# Mutating a minibinder against a CheY-like receiver domain

The target is the CheY chemotaxis protein, or a CheY-like receiver (REC) domain, from Pseudobacteriovorax antillogorgiicola.

Target sequence: MTQKKVTLLLVDDEKMNTMILSRRLRKEGFDIDEAGDGQQAVASVLNKHKPDLILMDLMMPVMDGWEATKQIKQKFPDVKIIAVSAKVDEEFHTIEQGFDGFCAKPINFKVLIKKIEQVLNLDSAA

Starting binder, 64 residues: MSIFERMSPRDKYEVERLRSKLLQMLALGRAEGLEADPVHRRSPREARRRLVRAFREAARRALQ

A model of the two together, with the target as the first chain:
Amino acid sequence: MTQKKVTLLLVDDEKMNTMILSRRLRKEGFDIDEAGDGQQAVASVLNKHKPDLILMDLMMPVMDGWEATKQIKQKFPDVKIIAVSAKVDEEFHTIEQGFDGFCAKPINFKVLIKKIEQVLNLDSAA
Amino acid sequence: MSIFERMSPRDKYEVERLRSKLLQMLALGRAEGLEADPVHRRSPREARRRLVRAFREAARRALQ
């Protein structure tokens, strides 16, 4: 009986938000790693195991989600990245910049989980 | 022109970022039933104070 948990990396500089998201996503069966900005996200991917998917908040101090995604995709083009943004009009730009999906803030858990499953093609694997 | 529109791009970015973080915190707390939790109630108040302070400082710079 082989089960591999899907590993998500949550990238957001607000710790209360990542705490709440990680609790709920763990209840949904995901493994969760966290990073507090884009620089930590890049370091996590390079120095820890590669996640299956990254939830990337676009607006962060130190290094924003646009730059972090560019760096991660350059080294690991197969890692899936969903952009998280309060600016819905950015969705086309995120597609042009290589994001694999877009999730509008404030996050709705049902919509988020469905988007994760779609980007990872999990519902067709079931 | 509104005070927000007169802010520098950097000040606009920080104000928008903090507003986005606060609104997310409130929405996630509601979705997970944390509104009565003392720790969760304190976090939105602190986030709101950060937003108000950032806005006031940015507005002061925009009016100089």

Every structure and outcome here is computed rather than measured, with each effect judged by comparing predicted interfaces.

## 1. What do K21→P and G29→A do to the starting design?

Both positions are in the binder's first helix. K21 forms salt bridges with the target's D12, D13 and D57, rests against E14, makes a backbone hydrogen bond to N17 and lies near the like-charged K105. G29 only grazes target I20.

Prediction: The candidate ranks far lower, with no reliable binding pose. Proline removes the positive charge facing the aspartates and tends to break helices, which makes it the likelier cause, though the mutations are not separated.

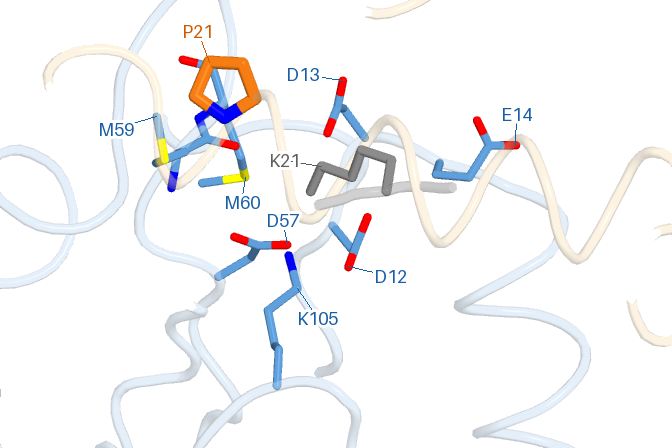
K21→P laid onto the earlier pose near target D12, D13 and D57, with the old side chain gray, the new one orange and target residues blue. In every panel, a dashed line is a polar contact in that particular model; a bond that most other predictions lack is treated as absent in the text.

## 2. How does Q24→N fare?

Q24, in the binder's first helix, lies against target N17, K105 and I107 and hydrogen bonds to the I107 backbone.

Prediction: It ranks lower, and its placement on the target is uncertain. Asparagine keeps the amide but is one carbon shorter, so it may reach these partners less easily. The starting design remains the current lead.

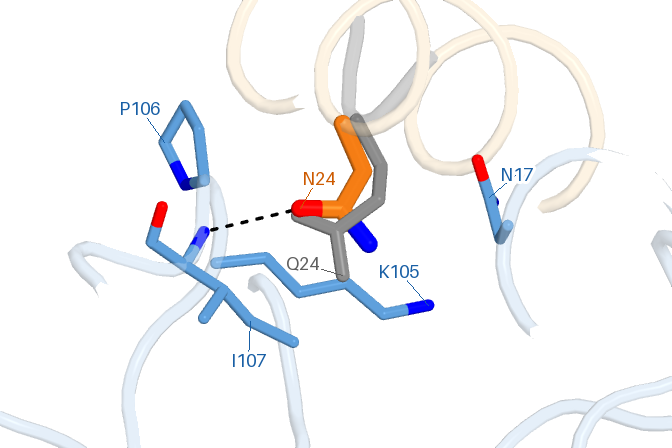
Q24→N beside target N17, K105, P106 and I107.

## 3. What if Q24→N comes with A58→K?

The same shortening of the binder residue that touches target N17, K105 and I107 is paired with a mutation in the second helix, where A58 has no consistent target contact.

Prediction: This pair falls far below the current lead, again without a dependable pose. The lysine seems to add to the cost of N24, for reasons the contacts do not reveal.

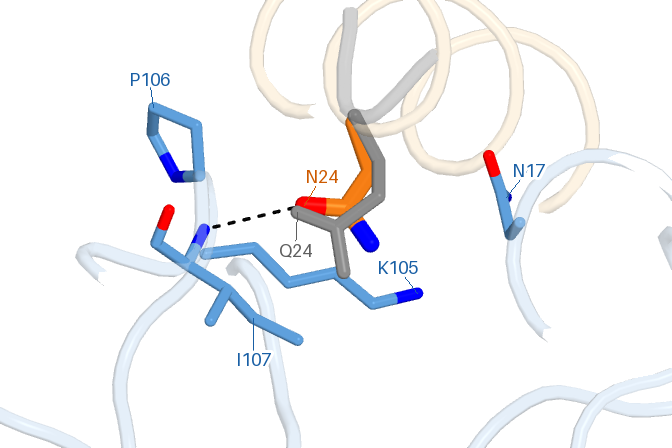
Q24→N with target N17, K105, P106 and I107 around it.

## 4. What comes of S20→A and K21→M?

Binder S20 hydrogen bonds to target K105, while its neighbor K21 pairs with target D12, D13 and D57.

Prediction: The ranking drops steeply, and no convincing complex emerges. Methionine is roughly as long as lysine and suits a helix, but it is uncharged, and alanine lacks serine's hydroxyl. Losing these polar interactions probably explains the drop, though each mutation's share is unknown.

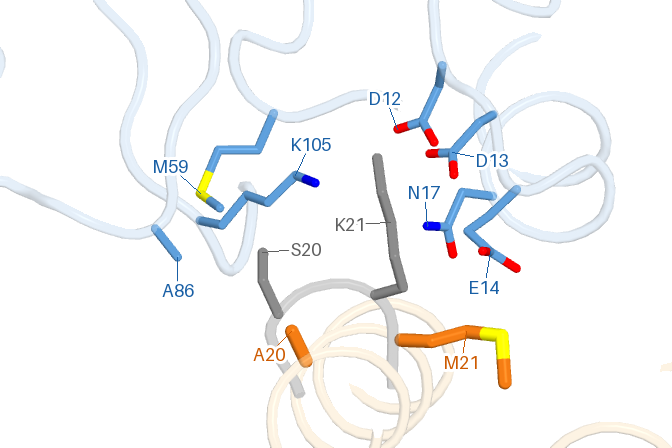
S20→A and K21→M near target D12, D13, N17 and K105.

## 5. How does Q24→N combine with H40→Y?

Binder Q24 holds the backbone of target I107 and touches N17 and K105. H40, in the binder's second helix, leans on target M16.

Prediction: The candidate ranks higher and becomes the current lead, carrying both mutations forward. N24 keeps the I107 hydrogen bond and the K105 contact but no longer reaches N17. Y40 covers target I20 as well as M16. Elsewhere, binder L28 picks up I107, and binder M25 loses its backbone hydrogen bond to N17.

Since Q24→N alone ranks lower, tyrosine appears to make the difference, at least alongside N24. Its larger ring plausibly buries more of this hydrophobic patch.

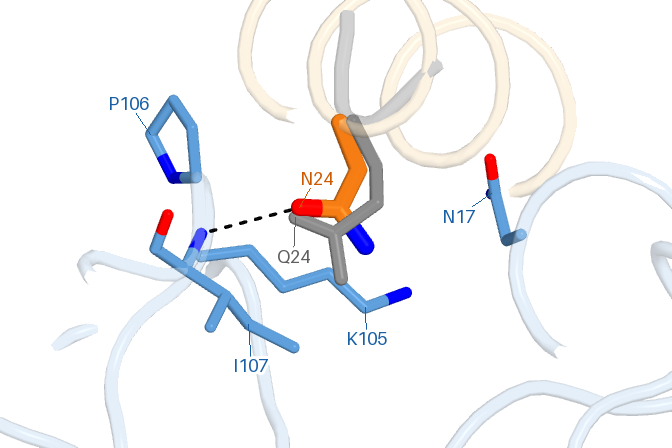
Q24→N next to target N17, K105, P106 and I107.

## 6. What happens with N24→E and L28→F?

In the current lead, N24 hydrogen bonds to the backbone of target I107. One helical turn along, binder L28 nestles among target N17, I20, L21, I107 and F109.

Prediction: The result is a much lower rank and no trustworthy pose. Glutamate cannot donate a hydrogen bond as an amide does, and phenylalanine may be too bulky for the space leucine fills. Either could be responsible.

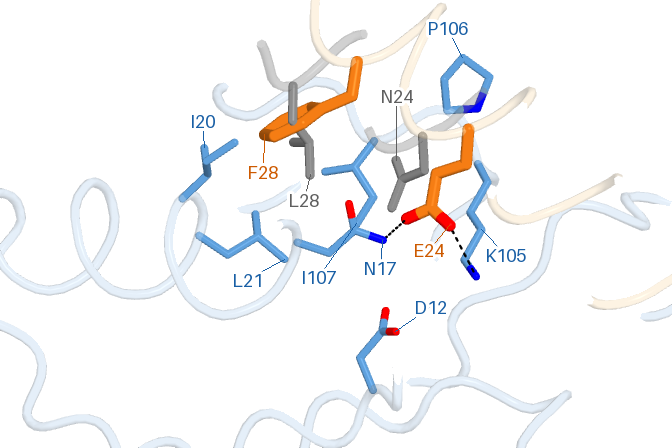
N24→E and L28→F among target N17, I20, L21, K105 and I107.

## 7. Where do N24→S and R50→Y land?

Binder N24 sits against target K105 and I107, while R50 reaches from the second helix to form a salt bridge with target E14.

Prediction: They land far beneath the current lead, with the binding pose unresolved. Serine may be too short to reach the I107 backbone, and tyrosine cannot replace arginine's charge. The pairing leaves open which matters more.

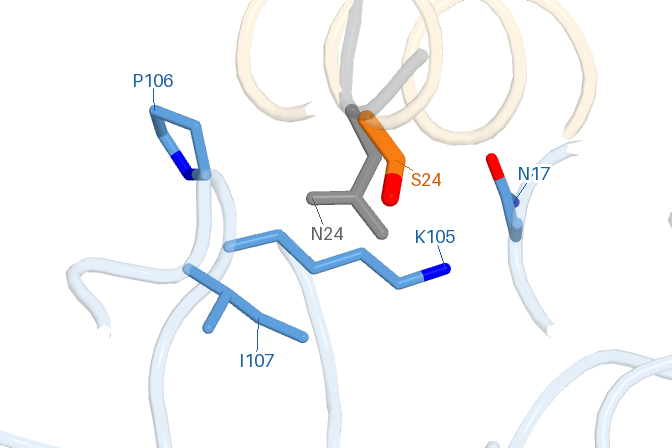
N24→S facing target N17, K105, P106 and I107.

## 8. What is the effect of A31→E with V39→A?

A31, late in the binder's first helix, rests on target F109. V39, in the second helix, just brushes target M16.

Prediction: This candidate ranks lower. E31 stays against F109 and adds a hydrogen bond to its backbone, while A39 remains marginal. Farther away, binder Y13 loses its hydrogen bond to the backbone of target M60. The new bond may not repay the cost of placing a charge beside a hydrophobic ring, although V39→A could also contribute.

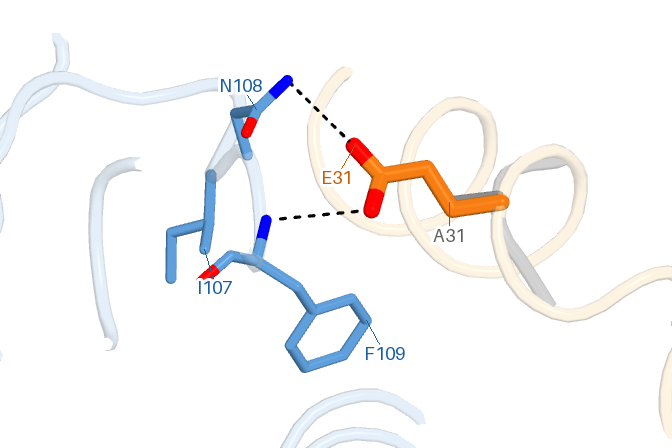
A31→E near target I107, N108 and F109.

## 9. How do G29→D and E32→Q compare with the current lead?

Binder G29 has only a glancing contact with target I20. Binder E32 lies across target I20, R24 and F109, forming a salt bridge with that arginine.

Prediction: They rank far lower, and the binder finds no well-defined position. Glutamine preserves glutamate's shape but gives up the charge pairing, while aspartate puts a charge close to hydrophobic I20. Both are plausible liabilities.

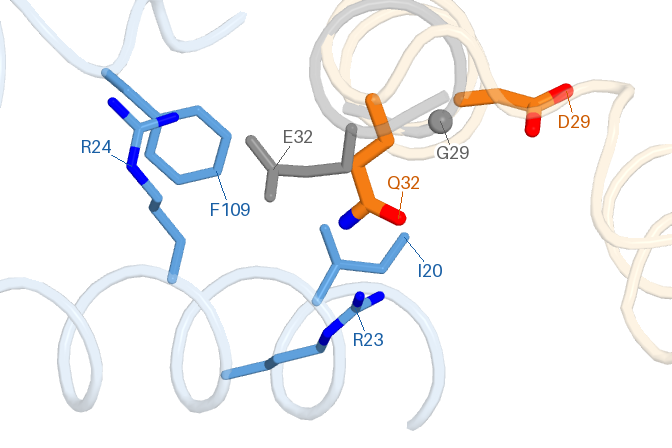
G29→D and E32→Q laid onto the earlier pose by target I20, R23, R24 and F109.

## 10. What follows from E16→N and L23→I?

In the binder's first helix, E16 forms a salt bridge with target K87, and L23 is at the fringe of target P106.

Prediction: The ranking is essentially unchanged, so the current lead stays. N16 merely skims K87 and M59, I23 settles onto P106, and binder K21 gains a hydrogen bond to the backbone of target M59. Either the K87 salt bridge contributes little or the new contacts offset its loss.

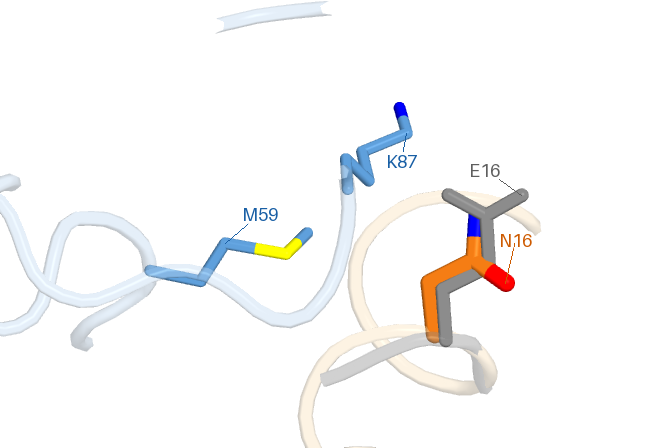
E16→N alongside target M59 and K87.

## 11. What about N24→Y together with A31→N?

Binder N24 supplies the hydrogen bond to target I107, and the small A31 sits against target F109.

Prediction: A large fall in rank follows, with no credible docking arrangement. Tyrosine may crowd the target's K105–I107 loop, and asparagine is both more polar and less helix-friendly than alanine. Neither effect is isolated.

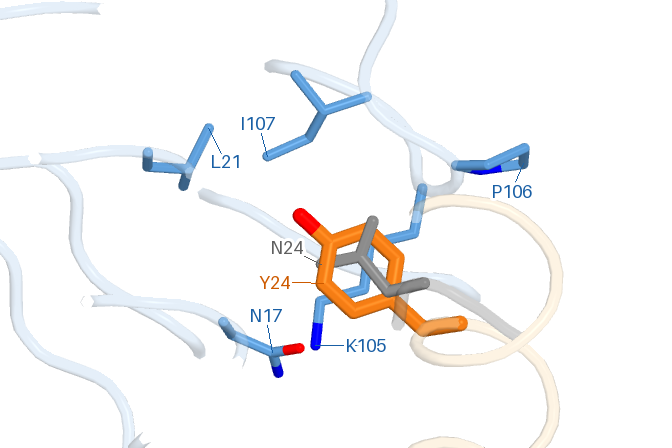
N24→Y amid target N17, L21, K105, P106 and I107.

## 12. How does the interface respond to R17→F?

Binder R17, in the first helix, makes a salt bridge with target D13 and stretches along M59, M60 and P61.

Prediction: On its own, this mutation ranks far lower and leaves the pose in doubt. Phenylalanine might suit the methionines and proline, but it has nothing to offer D13. The site seems to need arginine's combination of a long, packable chain and a charged tip.

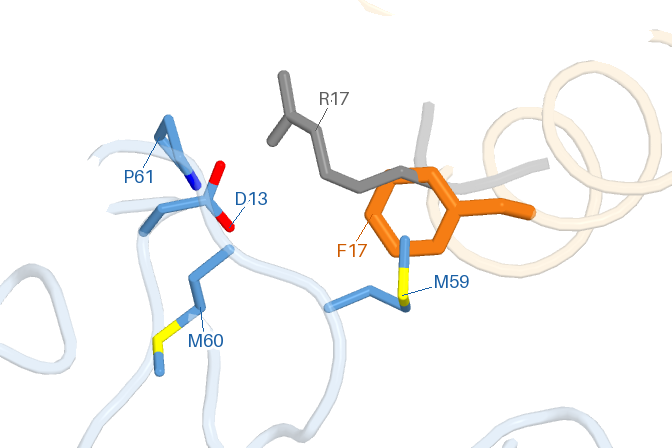
R17→F by target D13, M59, M60 and P61.

## 13. What does L34→F change?

L34 lies in the loop between the binder's helices, where it contacts target I20.

Prediction: The candidate sinks far below the current lead, and no firm pose is found. Both side chains are hydrophobic, so shape is the likely issue. A rigid ring may not fit where branched leucine does, or it may disturb the loop.

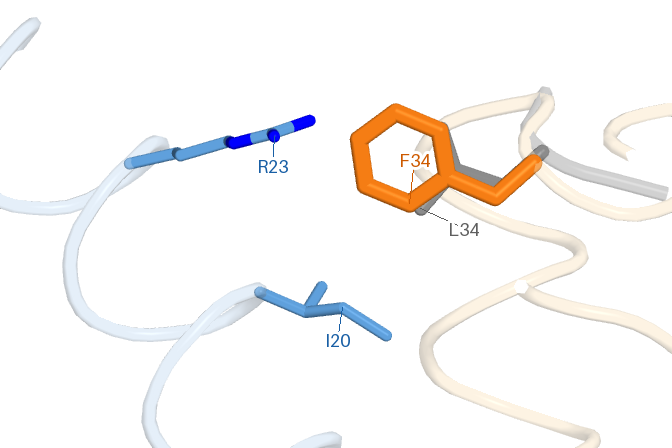
L34→F close to target I20 and R23.

## 14. Does P44→V make a difference?

P44 belongs to the binder's second helix and makes no lasting contact with the target.

Prediction: It ranks higher, and V44 joins N24 and Y40 in the current lead. Valine makes no steady contact either, so the contacts do not explain the gain. One possibility is that removing proline steadies the helix that presents Y40, S43 and R50 to the target.

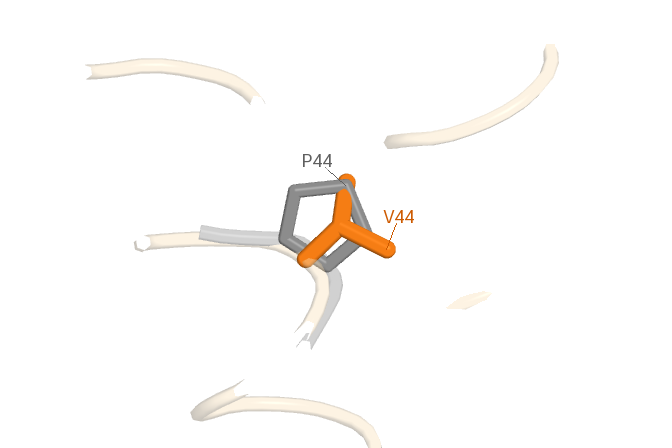
P44→V, with no target residue close enough to be drawn.

## 15. How do L23→A and L28→E perform?

Binder L23 scarcely reaches target P106, whereas L28 is surrounded by target N17, I20, L21, I107 and F109.

Prediction: This combination ranks much lower and yields no reliable complex. Burying a carboxylate in a mostly hydrophobic pocket is costly, so L28→E is the stronger suspect, although it is not tested alone.

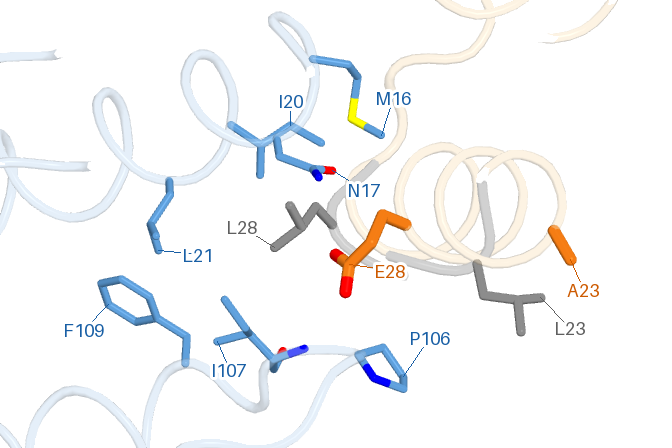
L23→A and L28→E near target I20, L21, P106, I107 and F109.

## 16. What results from L34→E and S43→Y?

The binder's loop residue L34 touches target I20, and S43 in the second helix touches target M16.

Prediction: The rank is far lower. E34 keeps the I20 contact and gains a salt bridge with target R23, and Y43 still meets M16, but binder A31 loses F109. The new charge pair may be a poor trade for leucine's hydrophobic packing, or the bulky tyrosine may shift the binder.

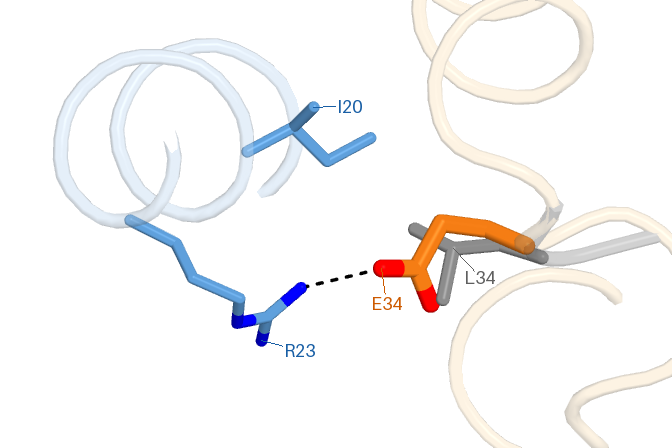
L34→E beside target I20 and R23.

## 17. Where does M25→L rank?

M25, in the binder's first helix, lies against target E14 and M16.

Prediction: Conservative as it looks, the swap ranks far lower. L25 retains M16 but loses E14, and binder K21 loses its backbone hydrogen bond to target N17. Methionine's slender, flexible chain probably fits a space that branched leucine cannot fill without nudging the helix.

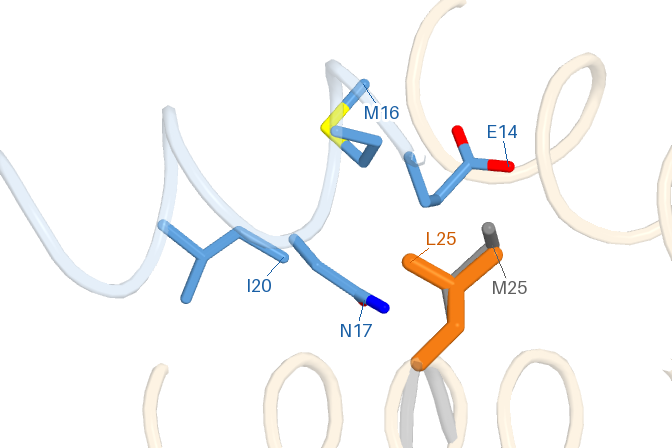
M25→L among target E14, M16, N17 and I20.

## 18. What do R17→K and Y40→M do together?

Binder R17 pairs with target D13 and runs along M59, M60 and P61. Binder Y40 covers target M16 and I20.

Prediction: Together they rank well below the current lead, a large loss. K17 touches only M59, and binder K21 loses its backbone hydrogen bond to target N17. M40 keeps tyrosine's partners, so the visible damage centers on the first helix, though that does not clear Y40→M.

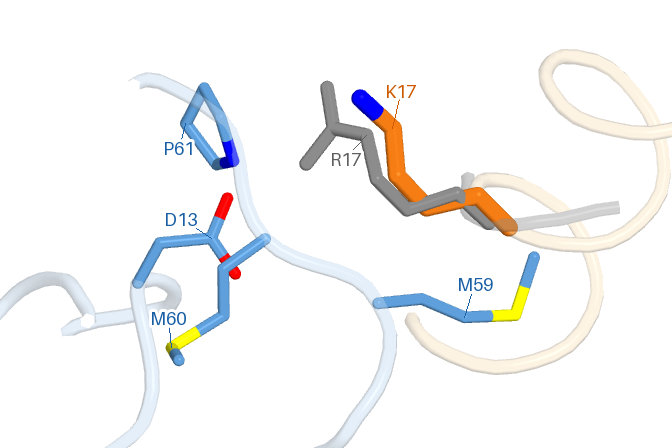
R17→K opposite target D13, M59, M60 and P61.

## 19. And what does R17→K do alone?

Here Y40 stays, and the only mutation is at the binder arginine that engages target D13, M59, M60 and P61.

Prediction: It ranks lower, though less sharply than the double mutant. K17 again keeps only M59, and binder S20 loses its hydrogen bond to target K105. Positive charge alone seems insufficient without arginine's reach and flat guanidinium group. The milder drop also suggests that Y40→M carries its own cost in the previous candidate.

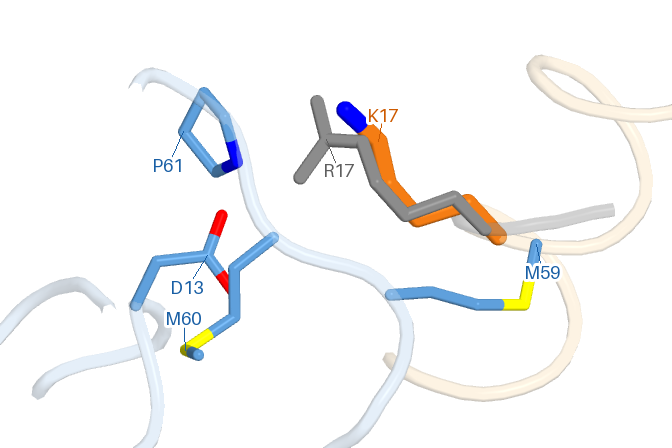
R17→K with target D13, M59, M60 and P61 nearby.

## What does this target want from a binder?

The best design overall is candidate 14, carrying Q24→N, H40→Y and P44→V. It ranks far higher than the starting design, and its predicted interface is confident.

Final sequence: MSIFERMSPRDKYEVERLRSKLLNMLALGRAEGLEADPVYRRSVREARRRLVRAFREAARRALQ

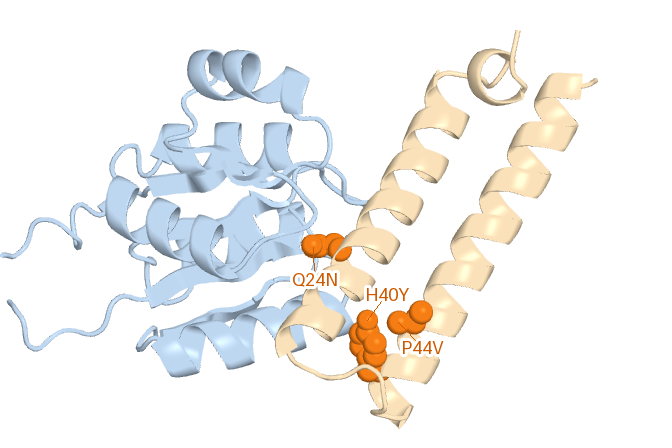
The final complex, with the target pale blue, the binder pale orange and the side chains that differ from the start as orange spheres.

The predictions favor a first helix that meets the target's acidic patch with positive charge. Binder position 17 prefers arginine, which spans target D13 and the M59–P61 loop. Lysine at binder position 21 pairs with target D12, D13 and D57, and an amide at 24 holds the I107 backbone. Binder S20, E32 and R50 also look worth keeping, though they are only mutated in pairs, while E16 appears more negotiable.

On the hydrophobic side, the predictions favor a close fit: methionine at binder position 25 against target E14 and M16, leucine at 28 in the pocket around I20, L21 and F109, alanine at 31 on F109, and leucine at 34 on I20. In the binder's second helix, they favor tyrosine at 40 over target M16 and I20, and valine rather than proline at 44.

The changes to avoid are those that neutralize binder R17 or K21, or bring extra bulk or charge to positions 28, 31 and 34. Even similar side chains can rank lower here, and a new hydrogen bond or salt bridge does not guarantee a better predicted interface.